Client: The target is a Roadblock/LAMTOR2 domain-containing protein from Croceicoccus.

Target sequence: MAHATEVLHGFADLCRSLRYATILTDDGFEVASLSGEDNQNRRMASMASSMQALGDAVARDLRIGGSEYIIIAAETGYVIQLRVPEHMMVLAAHFDSAETVGKALSVARLAVSNMRALERDRAA

Starting minibinder sequence: ELERIFREKVDIYLKSNNKLIFVIPLDNGGSVTIIIDFKSPAERIARGFEERDFDVKPVIVDGEPMLRVRPRN

Computed backbone of the complex, before any changes:
């Protein structure tokens, strides 16, 4: 059973403006996604890896704490990336522009919390 | 690392709520905005930039006060 896939399904149920979501390792390998399309998954993974690298480079060079989330905003919608602490994973989600950033972030944080609980149980 | 990332035509702003904002112009006249929320206070982020030879200056963008970050050279 893919517990991460269950987390993504719950995420989609809470937020209808969600167009696509994936959970990736920090090095860009897919753990789970809502879509089976390999090209879409590969494009999202490449973008997510680049954005995580940007945040890490800034934190390292400035000697500040790490990032919690990254938002990429464009005319047609936005992407939220949120770190799954302790598990070296990232949730990346694409929303259409109708969704508010606050609600999208709140629902994404809930999904991360659920993922943390499931991964903790599996690691034990 | 920072010098490589910031040598592009990218506008960089820092808000008092600890958000670092990159505005990247597109060839079609539009732009992409990247917002990164760091756990460090804005004052520490600004000092970090100044220690790396960046200028951090107050500006107003669309009526909102921010800090603009630019390499000194």
């Amino acid at each position: 059973m893919a517990h991460a896939t269950e987390v993504l399904h719950g995420f989609a149920d809470l937020c209808r403006s969600l167009r696509y979501a994936t959970i990736l390792t920090d090095d860009g390998f897919e753990v789970a996604s809502l879509s089976g399309e390999d090209n879409q998954n590969r494009r999202m993974a490449s973008m997510a890896s680049s954005m995580q690298a940007l945040g890490d480079a800034v934190a390292r060079d400035l000697r500040i704490g790490g990032s919690e989330y990254i938002i990429i905003a464009a005319e047609t919608g936005y992407v939220i990336q949120l770190r799954v602490p302790e598990h070296m994973m990232v949730l990346a989600a694409h929303f259409d522009s109708a969704e508010t950033v606050g609600k999208a972030l709140s629902v994404a944080r809930l999904a991360v919390s659920n993922m943390r609980a499931l991964e903790r149980d599996r690691a034990a | 690392e920072l010098e490589r990332i910031f040598r592009e035509k990218v506008d960089i702003y820092l808000k008092s709520n600890n958000k670092l904002i990159f505005v990247i112009p597109l060839d079609n006249g539009g732009s992409v905005t990247i917002i990164i929320d760091f756990k460090s206070p804005a004052e520490r982020i600004a000092r970090g930039f100044e220690e790396r030879d960046f200028d951090v200056k107050p500006v107003i963008v669309d009526g909102e006060p921010m800090l603009r970050v630019r390499p000194r050279n």

Consultant: Every structure here, and every gain, loss or tie, is a computational estimate rather than a measurement.

Client: What does D37T do? On the binder's third strand, D37 makes backbone hydrogen bonds with target E68 and Y69, resting against Y69 and near the like charge of E68.

Consultant: It ranks about level with the starting design, which remains the incumbent. T37 keeps the backbone pairing, removes the charge conflict and hydrogen-bonds to target Y69, but binder K19 loses its own bond to that tyrosine. The changes may cancel.

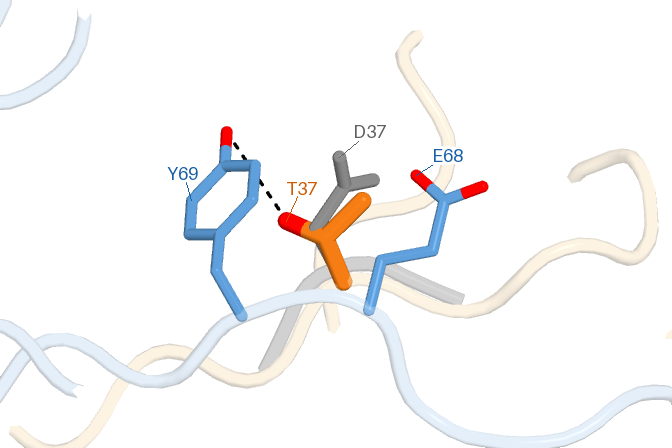
Binder replacement D37T beside target E68 and Y69, with the old side chain gray, the new one orange and target residues blue. Only one of the repeated predictions is pictured each time, with dashes for its possible hydrogen bonds; the text goes by what most predictions agree on, which may be fewer bonds.

Client: How about L2N+K39H? Both are in binder loops, where L2 lies against target D61 and K39 shares a backbone hydrogen bond with target G66.

Consultant: This variant underperforms badly in silico and cannot be placed reliably on the target. Losing the leucine's nonpolar contact may matter, but the effects of the two replacements cannot be separated.

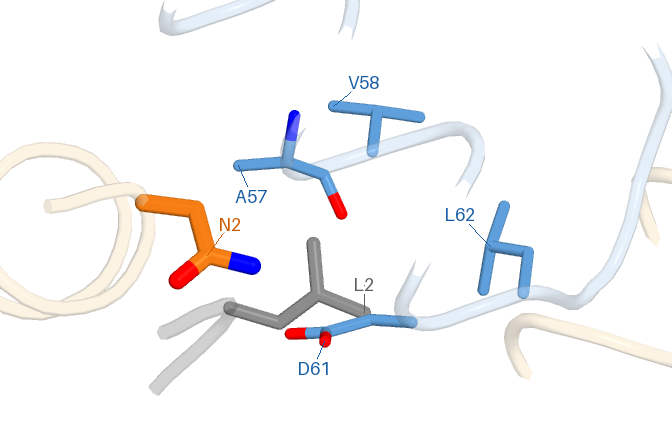
L2N, with the variant laid onto the earlier design's pose, near target A57, V58, D61 and L62.

Client: And F6L? Binder loop residue F6 only grazes target V58.

Consultant: The ranking hardly moves, so F6 stays. Leucine finds no consistent target contact, and there was probably little to lose in this design.

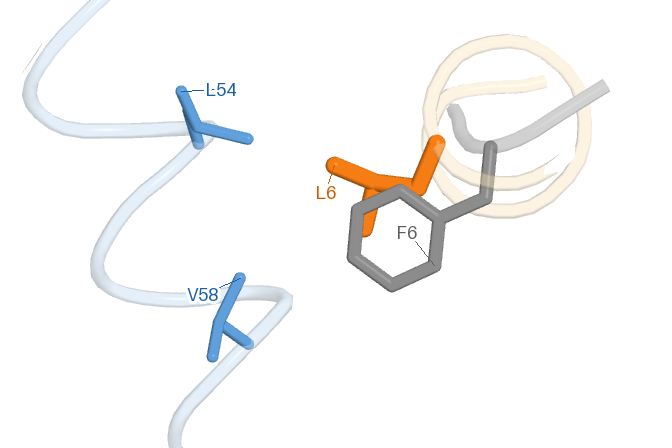
F6L shown with target L54 and V58.

Client: G48, in the binder's first helix, brushes target L62. What happens with G48V?

Consultant: It ranks far worse, and no dependable bound arrangement emerges. Valine branches close to the backbone, so it may crowd the space beside target L62 or suit the helix poorly, though there are no contacts to confirm either idea.

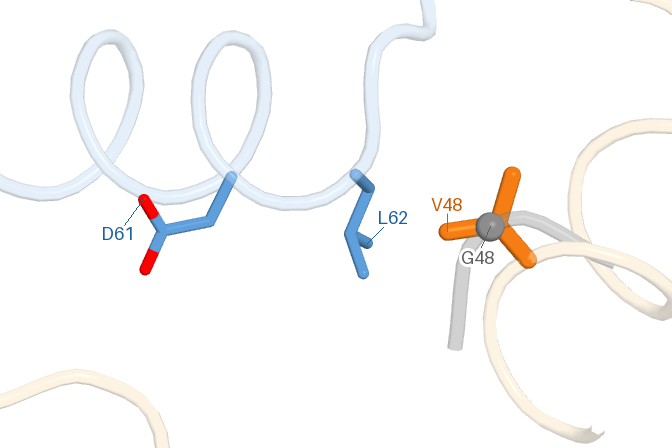
G48V shown with target D61 and L62.

Client: What about E1S? The binder's first residue makes only glancing contact with target D61.

Consultant: It outperforms the incumbent in silico and is carried forward. S1 touches D61 just as lightly, so the contacts don't explain the gain. Removing a negative charge near the target's aspartate is one plausible reason.

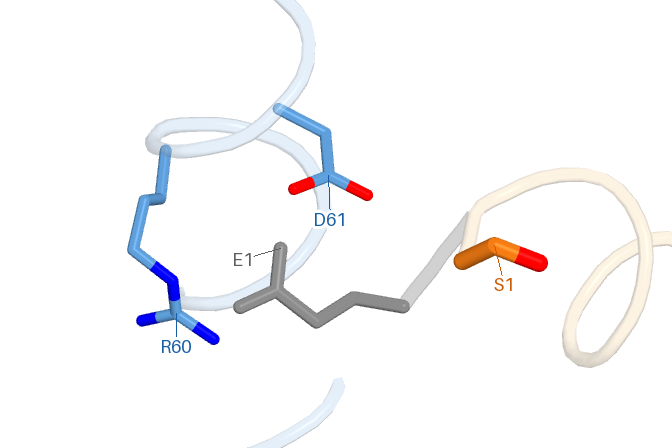
E1S shown with target R60 and D61.

Client: With S1 in place, how does D37K fare? Binder D37 still pairs with the backbone of target E68 and Y69, its acid close to that of E68.

Consultant: This variant ranks better and becomes the incumbent. K37 preserves the pairing and lies against both target side chains. Elsewhere, binder I34 gains contact with target L54, binder F38 meets target G66, and binder R52 hydrogen-bonds to the backbone of target D61. Since threonine also removed the acid without benefit, lysine's length or positive charge probably adds something.

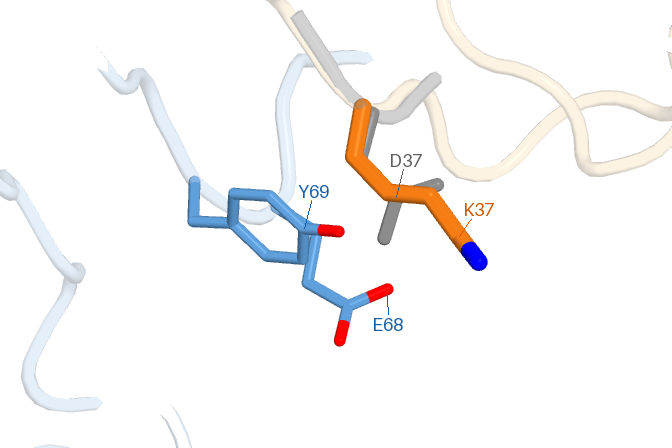
D37K shown with target E68 and Y69.

Client: F49 in the binder's first helix leans on target L62. What does F49I give?

Consultant: It underperforms in silico, so F49 stays. I49 still reaches L62, but the contacts of binder I34 with target L54 and binder F38 with target G66 disappear. Target D61 gains a hydrogen bond from the backbone of binder L2, yet also has acidic binder E3 nearby. The larger aromatic ring may seat the whole interface better.

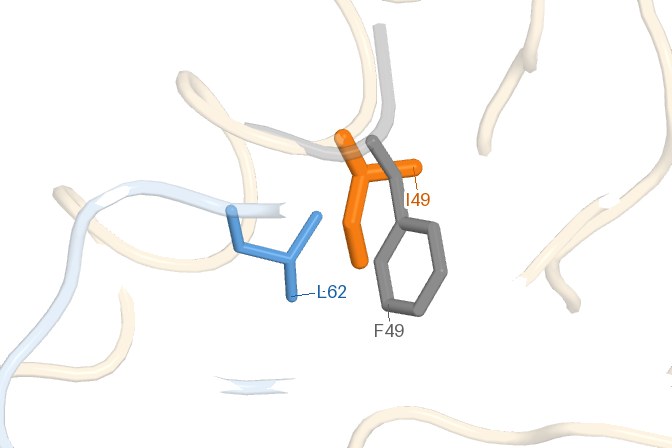
F49I shown with target L62.

Client: And I34F? On the binder's third strand, I34 nestles against target M51, L54 and I72.

Consultant: That ranks worse and is dropped. F34 keeps target L54 and I72 but loses M51, while binder L2 picks up target A57. A rigid ring seems to fit poorly in this space between the target's helix and strand.

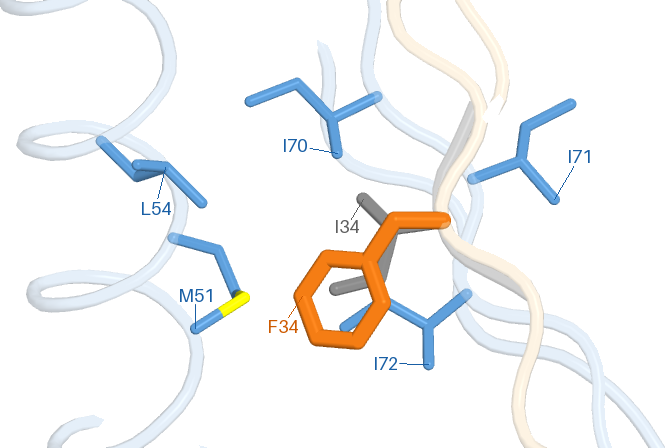
I34F shown with target M51, L54, I70, I71 and I72.

Client: What comes of E3P+K19E? Binder loop residue E3 has no lasting target contact, and K19, on the binder's second strand, now only skims target Y69.

Consultant: The pair outperforms the incumbent in silico and joins E1S and D37K. P3 sits against target L54, A57 and V58, while E19 both touches and hydrogen-bonds to target Y69. Binder F6 and I35 settle against target V58 and I71 respectively, and the backbone of binder L2 bonds to target D61, although binder I34 loses target L54. Proline plausibly covers a nonpolar helix face, and glutamate can accept a bond from a tyrosine hydroxyl, but neither can be credited alone.

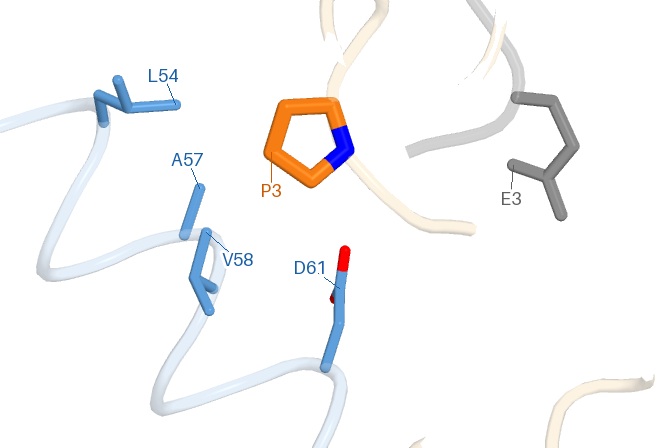
E3P, with the old binder laid onto the new pose, near target L54, A57, V58 and D61.

Client: How does S31Y compare? S31, on the binder's third strand, has marginal contact with target A73 and A74.

Consultant: It is effectively a tie, and S31 stays. Tyrosine engages those alanines no more closely, which suggests that its extra bulk lies outside the interface.

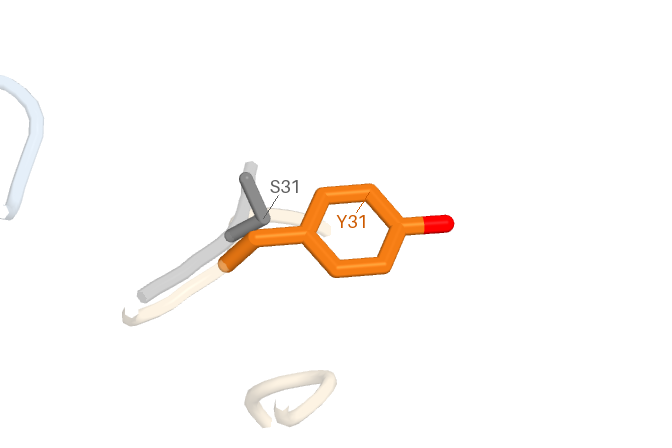
S31Y, with no target residue close enough to be drawn.

Client: What about I21A+G48A? I21, on the binder's second strand, has no regular target partner, and binder G48 lightly touches target L62.

Consultant: The variant ranks about the same and is not kept. A21 remains out of contact, while A48 and binder R52 rest against target L62 and binder R44 against target I64. Position 48 apparently has room for a methyl group, at least alongside I21A, but added contacts need not improve a ranking.

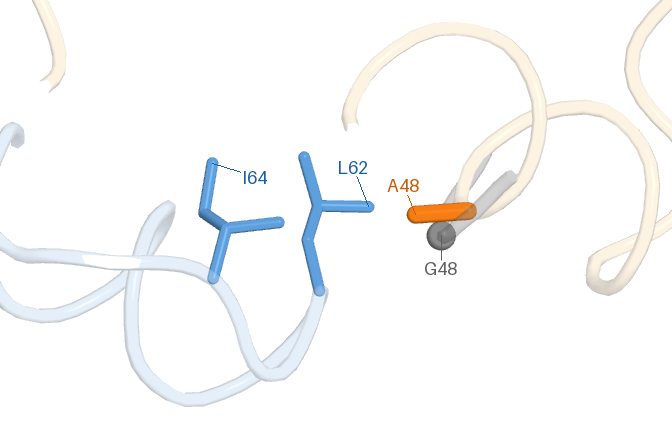
G48A shown with target L62 and I64.

Client: And K37F+G48W? Binder K37 pairs with and lies along target E68 and Y69, near the like charge of target R109, while binder G48 just reaches target L62.

Consultant: It underperforms by a wide margin in silico, with no trustworthy placement of the binder. Tryptophan crowding position 48 would fit the earlier valine result and the tolerance of alanine, but K37F could contribute too.

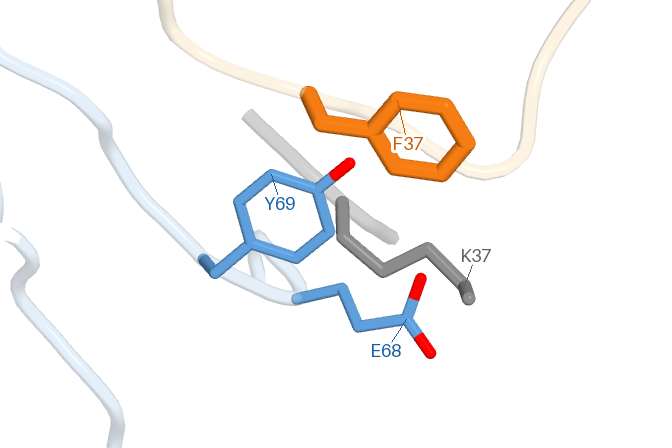
K37F shown with target E68 and Y69.

Client: V32, on the binder's third strand, grazes target I72, A73 and A74. Does V32I change anything?

Consultant: The ranking is essentially unchanged, and the incumbent stands. I32 has only faint contact with target I72 and A73, so the extra carbon probably buries little surface.

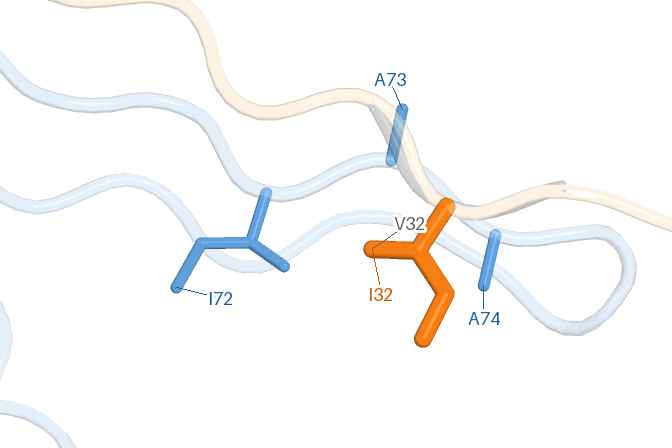
V32I shown with target I72, A73 and A74.

Client: What does K39T do? Binder K39 bonds to target G66 backbone to backbone.

Consultant: It comes out even and is not adopted. T39 retains that bond and adds another to the backbone of G66. An extra hydrogen bond in a loop may do little more than replace one with water.

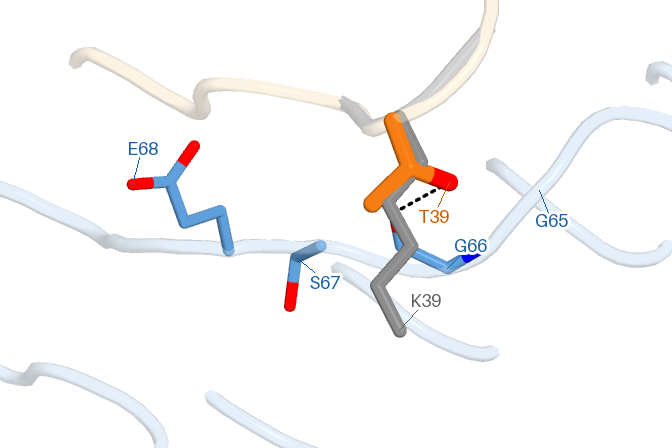
K39T shown with target G65, G66, S67 and E68.

Client: How about K37H? Binder K37 still lies against target E68 and Y69, with target R109 nearby.

Consultant: The two rank alike, so K37 stays. Histidine keeps the backbone pairing and the Y69 contact, hydrogen-bonds to E68 and avoids the charge conflict with R109. Binder K39 also closes against target G66. A full positive charge therefore seems unnecessary, perhaps because either side chain can engage E68.

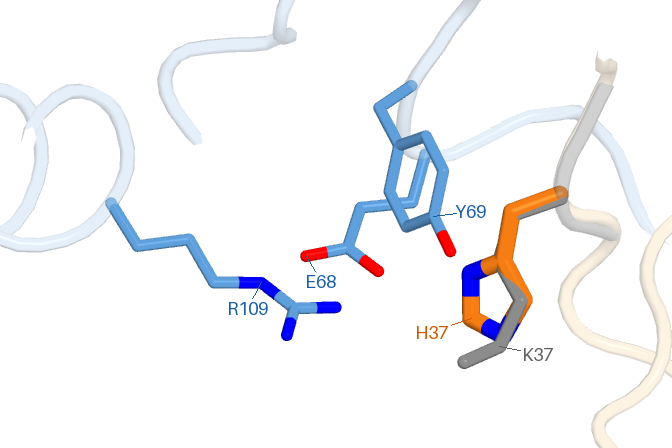
K37H shown with target E68, Y69 and R109.

Client: And S31V, where the binder's serine only brushes target A73 and A74?

Consultant: There is no clear difference in silico, and serine is retained. Valine makes the same slight contacts. Together with the tyrosine result, this suggests a position that is fairly indifferent to its side chain.

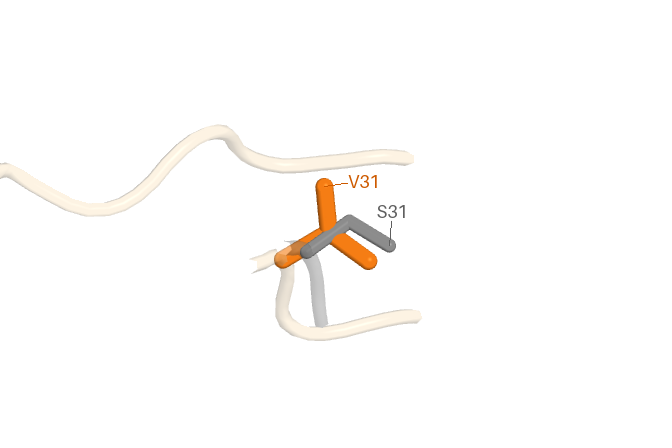
S31V, with no target residue near enough to appear.

Client: What happens with F6I+E19Y? Binder F6 now rests on target V58, and binder E19 touches and hydrogen-bonds to target Y69.

Consultant: This variant ranks worse and is set aside. Y19 keeps both kinds of contact with Y69, while I6 shifts to target L54. Target V58 gains binder L2 but loses binder P3, binder I35 loses its side-chain contact with target I71, and binder K37 is no longer close to target R109. Disturbed nonpolar packing may be the cost, though either replacement could cause it.

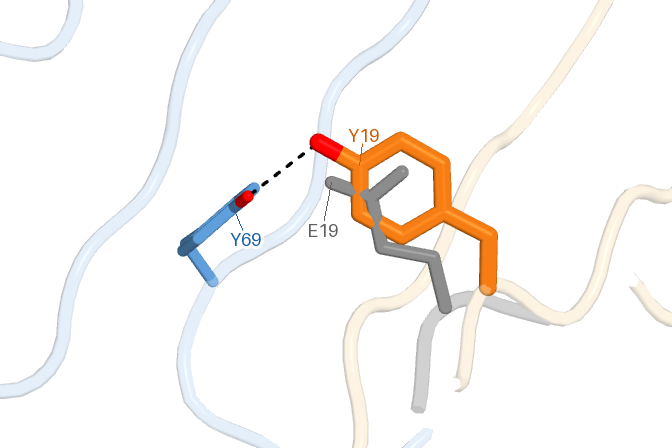
E19Y shown with target Y69.

Client: In the incumbent, binder I34 sits against target M51. What does I34L do?

Consultant: It ranks on a par, leaving I34 in place. L34 only skims target M51, L54, I70, I71 and I72, while binder R52 gains a salt bridge to target D61. That may offset the looser fit, or leucine may simply be easier to accommodate than phenylalanine.

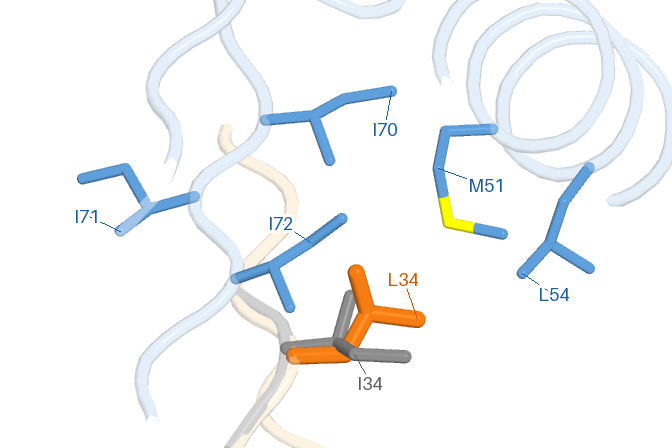
I34L shown with target M51, L54, I70, I71 and I72.

Client: And F38Y? On the binder's third strand, F38 is surrounded by target G55, V58, A59, I64, G66 and S67.

Consultant: It neither outperforms nor underperforms in silico, so F38 stays. Y38 keeps those neighbours and hydrogen-bonds to the backbone of target G55. However, binder L2, P3 and I36 lose contact with target L62, V58 and L54 respectively. Making room for the hydroxyl may cost as much as its bond provides.

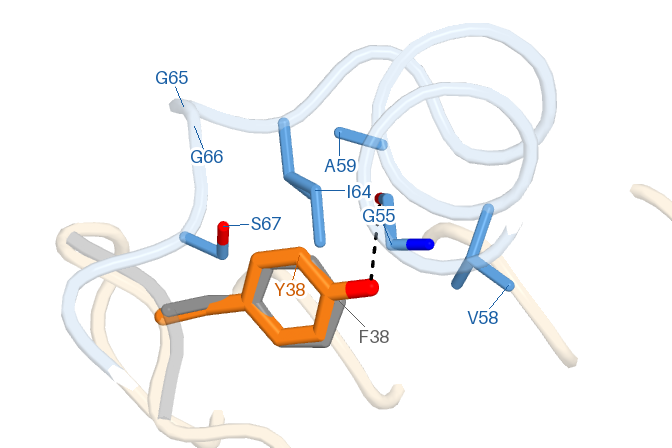
F38Y shown with target G55, V58, A59, I64, G65, G66 and S67.

Client: Which design ranks best overall?

Consultant: The incumbent carrying E1S+E3P+K19E+D37K. It ranks far better than the start, and its interface is predicted with confidence.

Final sequence: SLPRIFREKVDIYLKSNNELIFVIPLDNGGSVTIIIKFKSPAERIARGFEERDFDVKPVIVDGEPMLRVRPRN

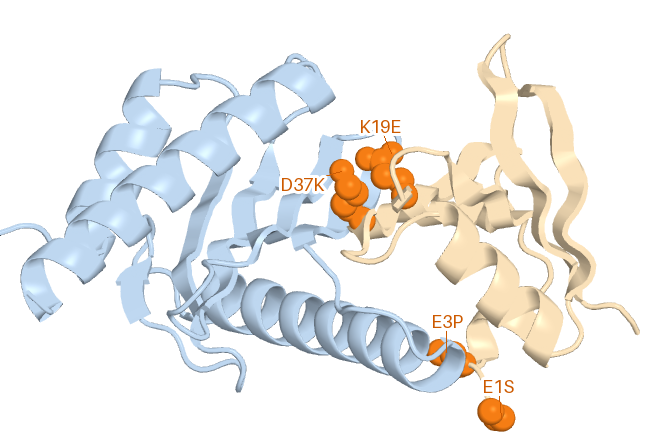
The whole final complex, with the target pale blue, the binder pale orange and side chains that differ from the start as orange spheres.

Client: What does this target want from a binder?

Consultant: The predictions favor a binder strand that pairs with the target's, with binder T33, I35, K37 and K39 making backbone bonds along target A73, I71, Y69, E68 and G66. Between them, nonpolar side chains carry the packing: an aliphatic residue at binder 34 near target M51, binder I36 against target L54 and I70, and an aromatic ring at binder 38 between the target's helix and loop.

Around that strand, binder L2, P3 and F6 cover the target helix from L54 to L62. Binder I45 and F49 meet target I64 and L62, while binder S40, R44 and R52 hydrogen-bond to nearby target backbone. Lysine or histidine suits binder 37 beside target E68, and serine is preferred to glutamate at binder 1. Proline at binder 3 and glutamate at binder 19, facing target Y69, are favored as a pair.

The predictions argue against acids at binder 1 and 37, phenylalanine at 34, isoleucine at 49, and valine or probably anything bulkier at 48. L2N+K39H, K37F+G48W and F6I+E19Y are disfavored as combinations. The single replacements at binder 31, 32 and 39 make little difference, and an extra hydrogen bond alone is no reason to expect tighter binding.